Designing an antibody Fv against a Streptomyces BetR domain-containing protein

The target is a BetR domain-containing protein from Streptomyces, possibly a single domain of it: MSSLSGRLRASIAAVMFQTGQTQRDLALVLGVTQGQVSRRQTGTASWSLQDCEVLAAHWGIDPLDLLAGPTQATEALPAREQTS

The starting Fv, with each chain numbered sequentially: VH: EVKLVESGGDLVKPGGSLKLSCAASGFTFSDYFMSWVRQTPDKRLEWVATISKSSGYTYYPDSVKGRFTISRDNAKNTLYLQIDSLKSEDTAIYFCARNGSANIMGYWGQGTSVTVSS VL: DIVMTQSPATLSVTPGDRVSLSCRASQTIRDYLHWYQQKSHESPRLLIKFASTLVSGIPSRFSGSGSGSDFTLSINSVEPEDVGVYYCQNSLSYILTFGGGTKLEIK

Predicted complex (target, then binder):
Amino acid sequence: MSSLSGRLRASIAAVMFQTGQTQRDLALVLGVTQGQVSRRQTGTASWSLQDCEVLAAHWGIDPLDLLAGPTQATEALPAREQTS
Amino acid sequence: EVKLVESGGDLVKPGGSLKLSCAASGFTFSDYFMSWVRQTPDKRLEWVATISKSSGYTYYPDSVKGRFTISRDNAKNTLYLQIDSLKSEDTAIYFCARNGSANIMGYWGQGTSVTVSS
Amino acid sequence: DIVMTQSPATLSVTPGDRVSLSCRASQTIRDYLHWYQQKSHESPRLLIKFASTLVSGIPSRFSGSGSGSDFTLSINSVEPEDVGVYYCQNSLSYILTFGGGTKLEIK
Repeated sequence: MSSLSGRLRASIAAVMFQTGQTQRDLALVLGVTQGQVSRRQTGTASWSLQDCEVLAAHWGIDPLDLLAGPTQATEALPAREQTS
Repeated sequence: EVKLVESGGDLVKPGGSLKLSCAASGFTFSDYFMSWVRQTPDKRLEWVATISKSSGYTYYPDSVKGRFTISRDNAKNTLYLQIDSLKSEDTAIYFCARNGSANIMGYWGQGTSVTVSS
Repeated sequence: DIVMTQSPATLSVTPGDRVSLSCRASQTIRDYLHWYQQKSHESPRLLIKFASTLVSGIPSRFSGSGSGSDFTLSINSVEPEDVGVYYCQNSLSYILTFGGGTKLEIK
């Protein structure tokens, strides 16, 4: 398993934990089944570059931040918005 | 503190082009995705473009894809929207907005008005 | 695209009334639903994020509820300053969509 693929899975897991999202939530975002998300997160299937772009846009981070690893991915999440 | 100021709205003819600007201050501009949202005369809000921090990724609804180009200059803290092949349905107030987590838009500019008529 | 449907289109009320504004998504969006207020001649203002989280600085008379596809914005006791148009926004996908708005006015 390449360090990039493992790093991407770790980043996705970390962002899911921080946002409180489940694999079912990601399945809705991607338009796939929860089983497909599960296989990608266990490494039995690969996350595609398109998956990375869709998830990153959903989270408001650059796709390259997901590829950089869990610390950079979670630190890239936008700051809490304030109206005053 | 956070401030977004749009400019460049004008009265233009169908088929023309226009470039809108949004000057940002009070935050680290390069840390945020930015969006354009327009409000048509019937008061409906329509998202029209989003750009990533690095400008490497742009996102559009099908309704404007191919005619609208969002861009940014992080050195100048400025967001842009190029609108080509203008149509009457592009008549709207155009707001720039800063995207937060989950693309929540907590900060909006005052808007700039675009009118497309013969 | 996820279609957001708001009702009613217009709501005429008396100050002090408790009101509820409805927003329905064409598919489940979990709690990726946000509420905005737009007063006359102003830009939209974020009121509620993630269906129910009140934004700092927004009066406590505002609250949000719902998840999945049916959402409600409630104003416990309407004040004259609450006049304006209220929009819901879906952010489940990067394709962002807004409801058509509910105009709140005082009788």

All structures and binding effects described here are predicted by computation, not measured.

Mutant 1. With light-chain S56->T, predicted binding is unchanged. This CDR-L2 serine only grazes target T83 and S84, and threonine is just as loosely placed beside Q82 and T83. An extra methyl group probably has little to offer so far out on the rim. The starting design remains the parent, meaning the best design so far, from which the next mutant is made.

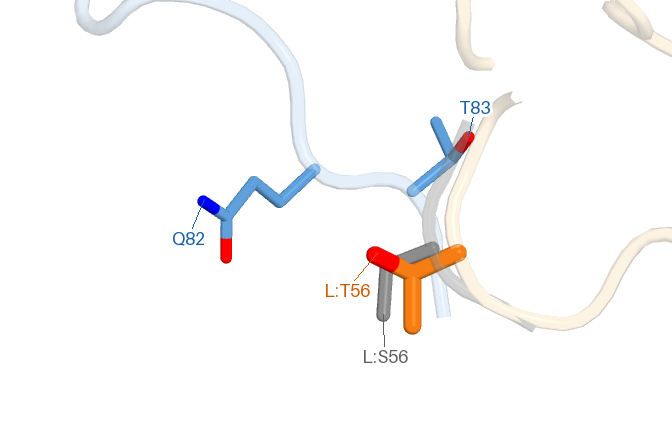
Light-chain S56->T near target Q82 and T83, with the old side chain gray, the new one orange and target residues blue. Here and below, any dashes link polar atoms that lie close in one sampled model; a bond that most other predictions lack is treated as absent in the text.

Mutant 2. Heavy-chain Y107->S ranks about level with the parent and is not kept. The CDR-H3 tyrosine lies against target Q82 and hydrogen-bonds to its backbone, whereas serine makes no lasting contact. The pose shifts, and light-chain K49 finds the backbone of target E81. The tyrosine's hold on the target's tail therefore appears replaceable.

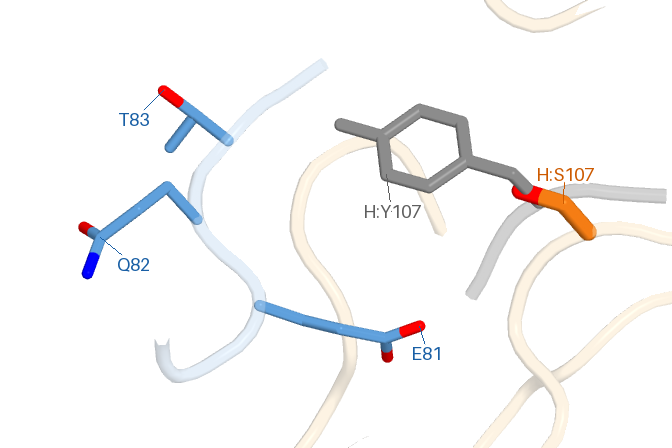
Heavy-chain Y107->S with target E81, Q82 and T83.

Mutant 3. Light-chain Y94->Q, in CDR-L3, has a neutral predicted effect. Tyrosine covers V54 and A57 on a target helix, and glutamine retains only V54. An aromatic ring seems unnecessary here, but glutamine brings no advantage, so the parent stands.

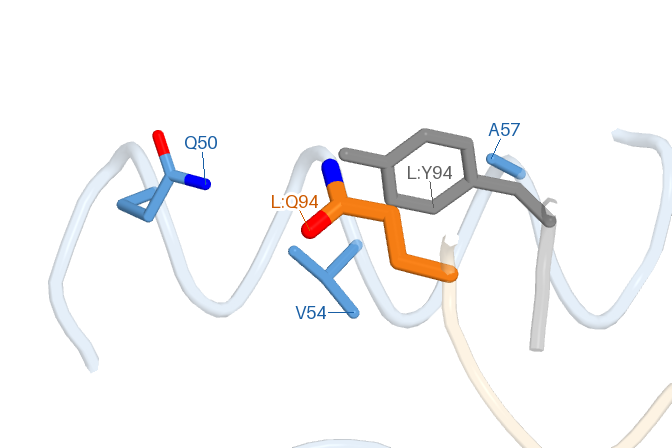
Light-chain Y94->Q with target Q50, V54 and A57.

Mutant 4. Heavy-chain R98->N and S101->D, both in CDR-H3, together leave predicted binding about where it was. Position 98 has no steady contact with either side chain. S101 only brushes the target, while aspartate forms a salt bridge with target R80. The pair is dropped: a new salt bridge does not guarantee a gain, perhaps because exposed charges are already well served by water.

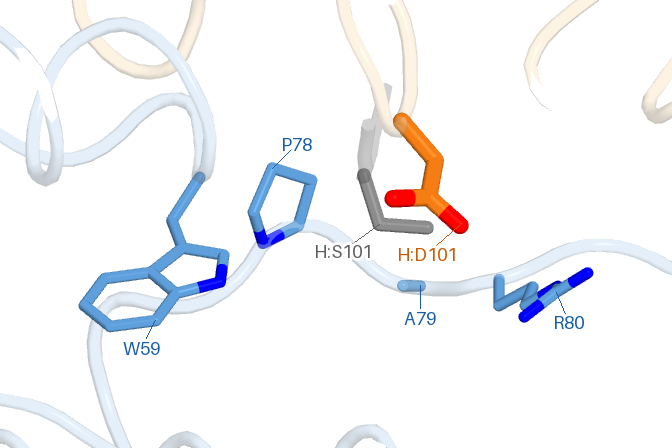
Heavy-chain S101->D with target W59, P78, A79 and R80.

Mutant 5. For light-chain Y32->F, the ranking is essentially the same. The CDR-L1 tyrosine hydrogen-bonds to target Q21 and rests against both Q21 and H58. Phenylalanine, lacking the hydroxyl, keeps only H58, which suggests that the link to Q21 is worth little. The parent keeps its tyrosine.

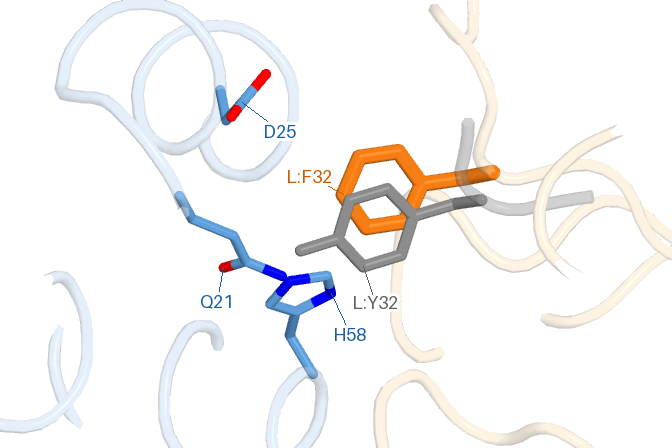
Light-chain Y32->F with target Q21, D25 and H58.

Mutant 6. Heavy-chain Y57->A is a far better predicted binder and becomes the parent. The CDR-H2 tyrosine touches target E53 and P63, and alanine reaches only P63. The gains appear nearby: heavy-chain S52 now hydrogen-bonds to target D62, and heavy-chain Y59 settles against target E53 and bonds to its backbone. Some packing elsewhere is lost. A reasonable inference is that the bulky ring was keeping its neighbours from their best positions.

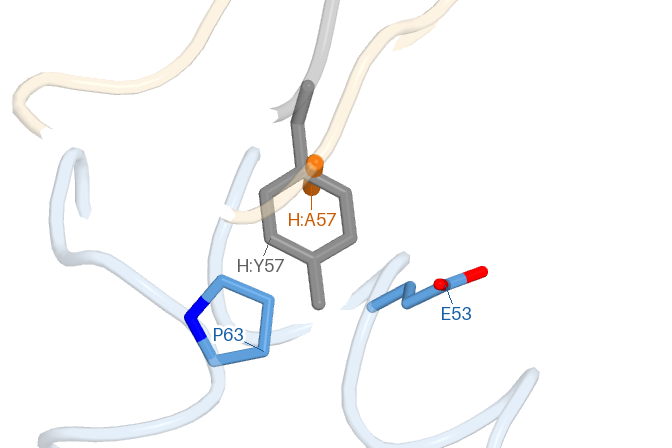
Heavy-chain Y57->A with target E53 and P63.

Mutant 7. Heavy-chain S54->K is predicted to improve binding, and it is carried forward. Serine in this CDR-H2 position hydrogen-bonds to target D62 through both backbone and side chain. Lysine preserves the backbone bond, lies along D62 and D65, and forms a salt bridge with D65. The backbone of heavy-chain S55 also engages D62. A long, positively charged side chain seems well matched to this acidic patch.

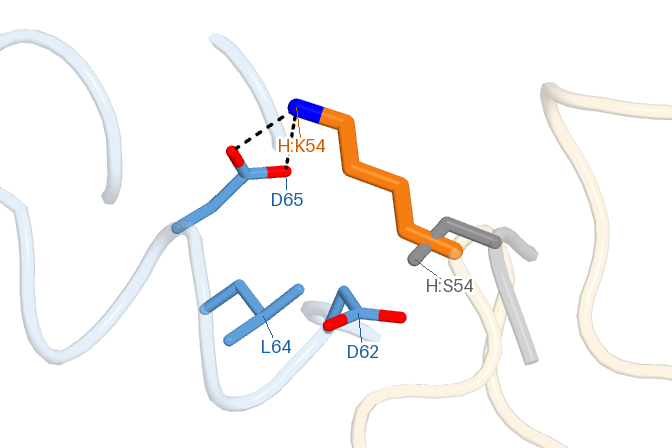
Heavy-chain S54->K with target D62, L64 and D65.

Mutant 8. The predicted effect of heavy-chain S52->Y with G56->Y is strongly negative, and both are discarded. In the parent, the S52 hydroxyl and the G56 backbone hydrogen-bond to target D62. Y52 presses against target D62 and P63 without that bond, and Y56 has no stable contact. The pose moves, and heavy-chain K53 loses its bonds to target G60 and D62. The rings probably overcrowd CDR-H2, although the damage cannot be assigned to either alone.

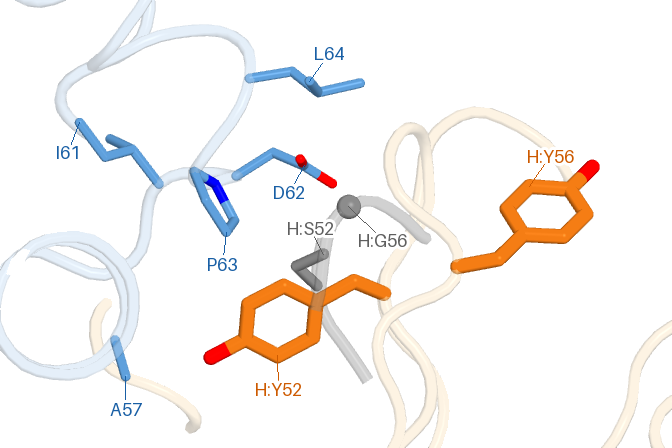
Heavy-chain S52->Y and G56->Y with target A57, I61, D62, P63 and L64.

Mutant 9. Heavy-chain Y107->M ranks neither better nor worse. In the current parent, the tyrosine leans on target S84, and methionine does the same. As with serine earlier, the position seems indifferent to losing its ring. The change is not adopted.

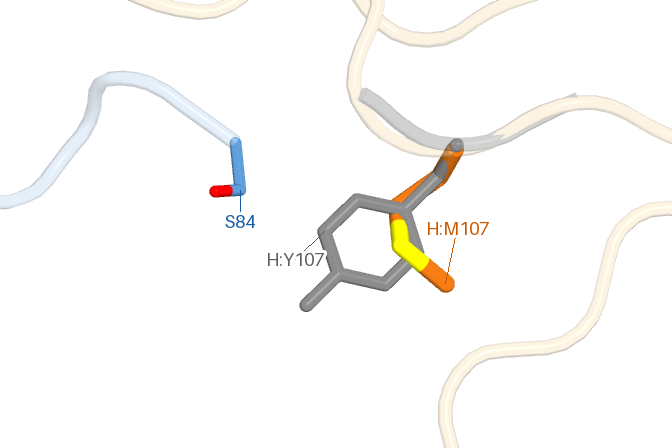
Heavy-chain Y107->M beside target S84.

Mutant 10. With heavy-chain Y59->F, predicted binding is reduced, so the tyrosine stays. Phenylalanine in this CDR-H2 position still covers target E53 and A57 but cannot hydrogen-bond to the E53 backbone. Contacts of heavy-chain F33, K54 and S55 with the target's acidic patch also fall away. This hydroxyl, unlike that of light-chain Y32, appears to help hold the interface in register.

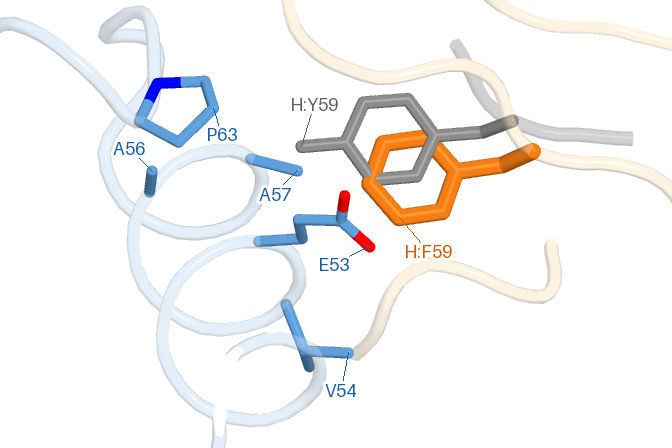
Heavy-chain Y59->F with target E53, V54, A56, A57 and P63.

Mutant 11. Heavy-chain S52->M with S55->G ranks far worse and is rejected. The parent uses the S52 side chain and the S55 backbone to hydrogen-bond to target D62. The mutant has no reliably predicted binding mode, so its contacts cannot be interpreted. Methionine lacks the hydroxyl and glycine may loosen the loop, but neither change is tested alone.

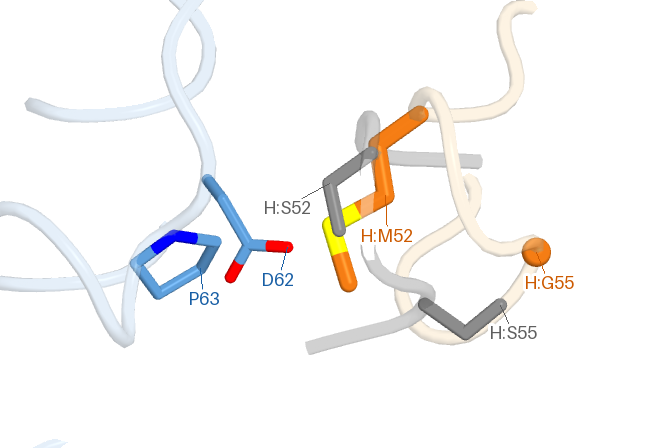
Heavy-chain S52->M and S55->G with target D62 and P63.

Mutant 12. Heavy-chain I104->F, in CDR-H3, makes no appreciable difference to predicted binding. Both side chains sit against target T83. Heavy-chain S101 gains contact with target P78, and light-chain S93 with target V29, without lifting the ranking. More hydrophobic bulk beside the tail seems to add little, and isoleucine is retained.

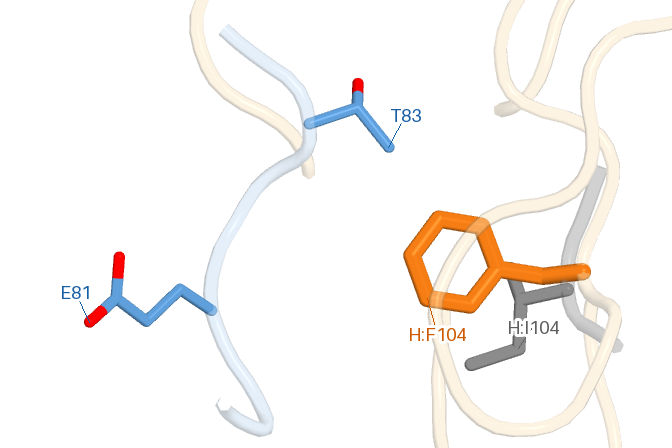
Heavy-chain I104->F with target E81 and T83.

Mutant 13. Predicted binding holds steady with heavy-chain K53->T. The CDR-H2 lysine reaches the backbone of target G60 and A76, while its own backbone bonds to D62. Threonine gives up G60 and A76, keeps the backbone bond and adds a side-chain bond to D62. Light-chain D31 also gains a salt bridge with target R80. These gains and losses may roughly cancel, and the parent is unchanged.

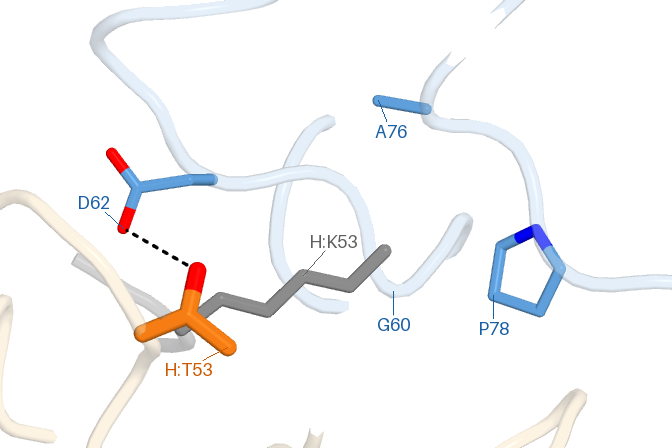
Heavy-chain K53->T with target G60, D62, A76 and P78.

Mutant 14. Heavy-chain A57->V is about as good a predicted binder as the parent, which stays in place. Alanine by now touches both target E53 and P63, and so does valine, with some reshuffling of neighbouring contacts. Taken with mutant 6, this suggests room for a small branched side chain but a poor fit for tyrosine.

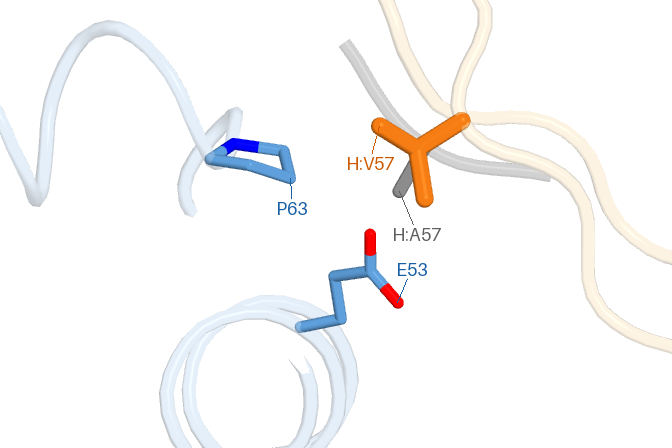
Heavy-chain A57->V with target E53 and P63.

Mutant 15. Heavy-chain K54->L is predicted to impair binding and is set aside. Leucine keeps the backbone bond and the packing at target D62, but loses all contact with D65, including the salt bridge. Since lysine outranks both serine and leucine, its charge and reach toward D65 are the likely source of its advantage.

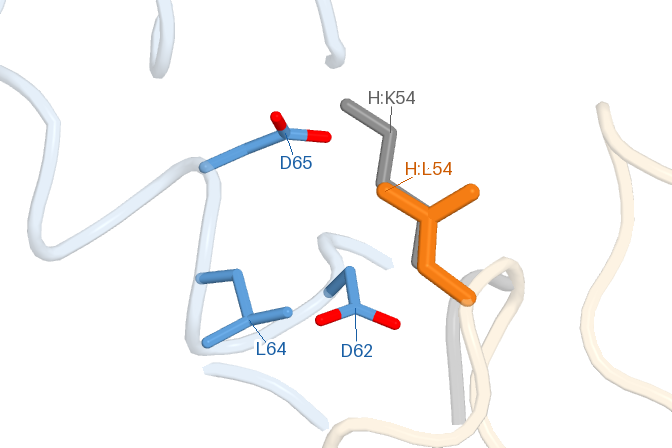
Heavy-chain K54->L with target D62, L64 and D65.

Mutant 16. Heavy-chain F33->M is a much poorer predicted binder, so phenylalanine remains. The CDR-H1 ring spans target A57, G60, I61 and D62, whereas methionine meets G60 and P78 in a shifted pose. New contacts form with target E75 and A79, but heavy-chain S52 loses D62 and K53 loses its bond to G60. Methionine is also hydrophobic, so the flat, rigid shape of the ring probably matters.

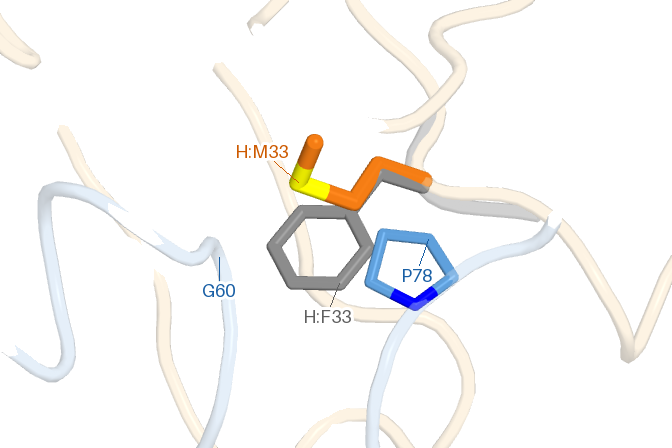
Heavy-chain F33->M with target G60 and P78, the old binder laid onto the new pose.

Mutant 17. The predicted effect of heavy-chain R98->H is negligible. Arginine only skims target S84, and histidine makes no persistent contact. This agrees with a position lying largely outside the interface, and the change is not kept.

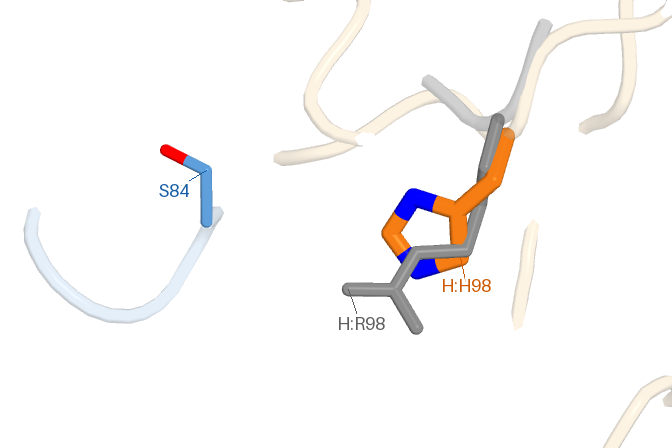
Heavy-chain R98->H near target S84.

Mutant 18. With heavy-chain G56->S and A102->Y, predicted binding is improved, and both are kept. Serine replaces glycine's backbone bond to target D62 with a side-chain bond and also touches L64. In CDR-H3, A102 scarcely reaches target H58, whereas tyrosine lies against H58 and W59 and makes a backbone-to-backbone hydrogen bond with H58. The bond from heavy-chain S55 to target D62 is lost. Added polar complementarity and aromatic packing could both contribute, and their shares cannot be separated.

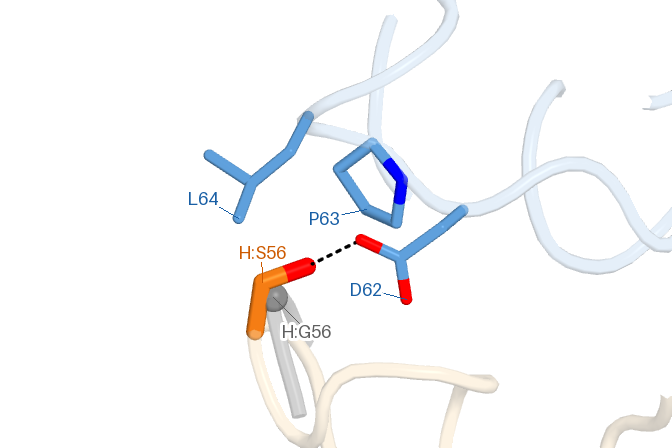
Heavy-chain G56->S with target D62, P63 and L64.

Mutant 18 is the best design overall. It carries heavy-chain S54->K, G56->S, Y57->A and A102->Y, ranks far better than the start, and has a confidently predicted interface.

Its sequence is: VH: EVKLVESGGDLVKPGGSLKLSCAASGFTFSDYFMSWVRQTPDKRLEWVATISKKSSATYYPDSVKGRFTISRDNAKNTLYLQIDSLKSEDTAIYFCARNGSYNIMGYWGQGTSVTVSS VL: DIVMTQSPATLSVTPGDRVSLSCRASQTIRDYLHWYQQKSHESPRLLIKFASTLVSGIPSRFSGSGSGSDFTLSINSVEPEDVGVYYCQNSLSYILTFGGGTKLEIK

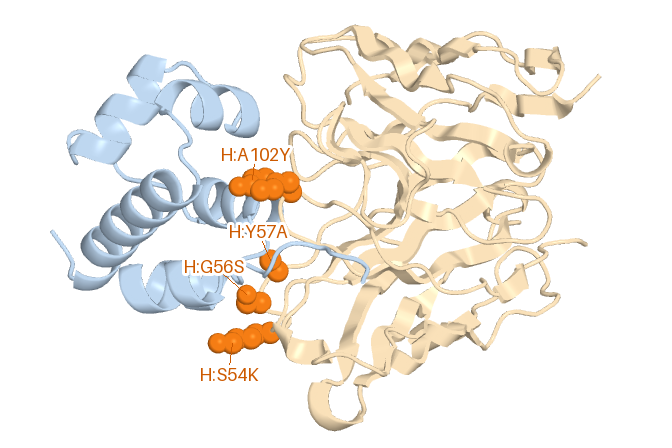
The whole final complex, with the target pale blue, the binder pale orange and side chains that differ from the start as orange spheres.

The predictions favor a binder centred on target E53 to D65, with CDR-H2 gathered around D62. On the heavy chain, they favor an aromatic F33 over target A57 and G60 to D62, a positively charged K54 reaching target D65, and a Y59 whose hydroxyl meets the target E53 backbone. Heavy-chain position 57 does best with a small side chain, alanine or valine. Small hydrogen-bonding serines at heavy-chain 52 and 56 and a tyrosine at 102, against target H58 and W59, also fit, though the evidence comes from paired changes.

The light chain covers target Q21, D25, L28, V29, V54 and H58, and tolerates the substitutions tried at its positions 32 and 94. Changes facing the target's tail, from R80 to S84, bring no predicted gain. What the predictions disfavor is bulk at heavy-chain 52 or 56 in the combinations tried, tyrosine at 57, and loss of the F33 ring, the K54 charge or the Y59 hydroxyl.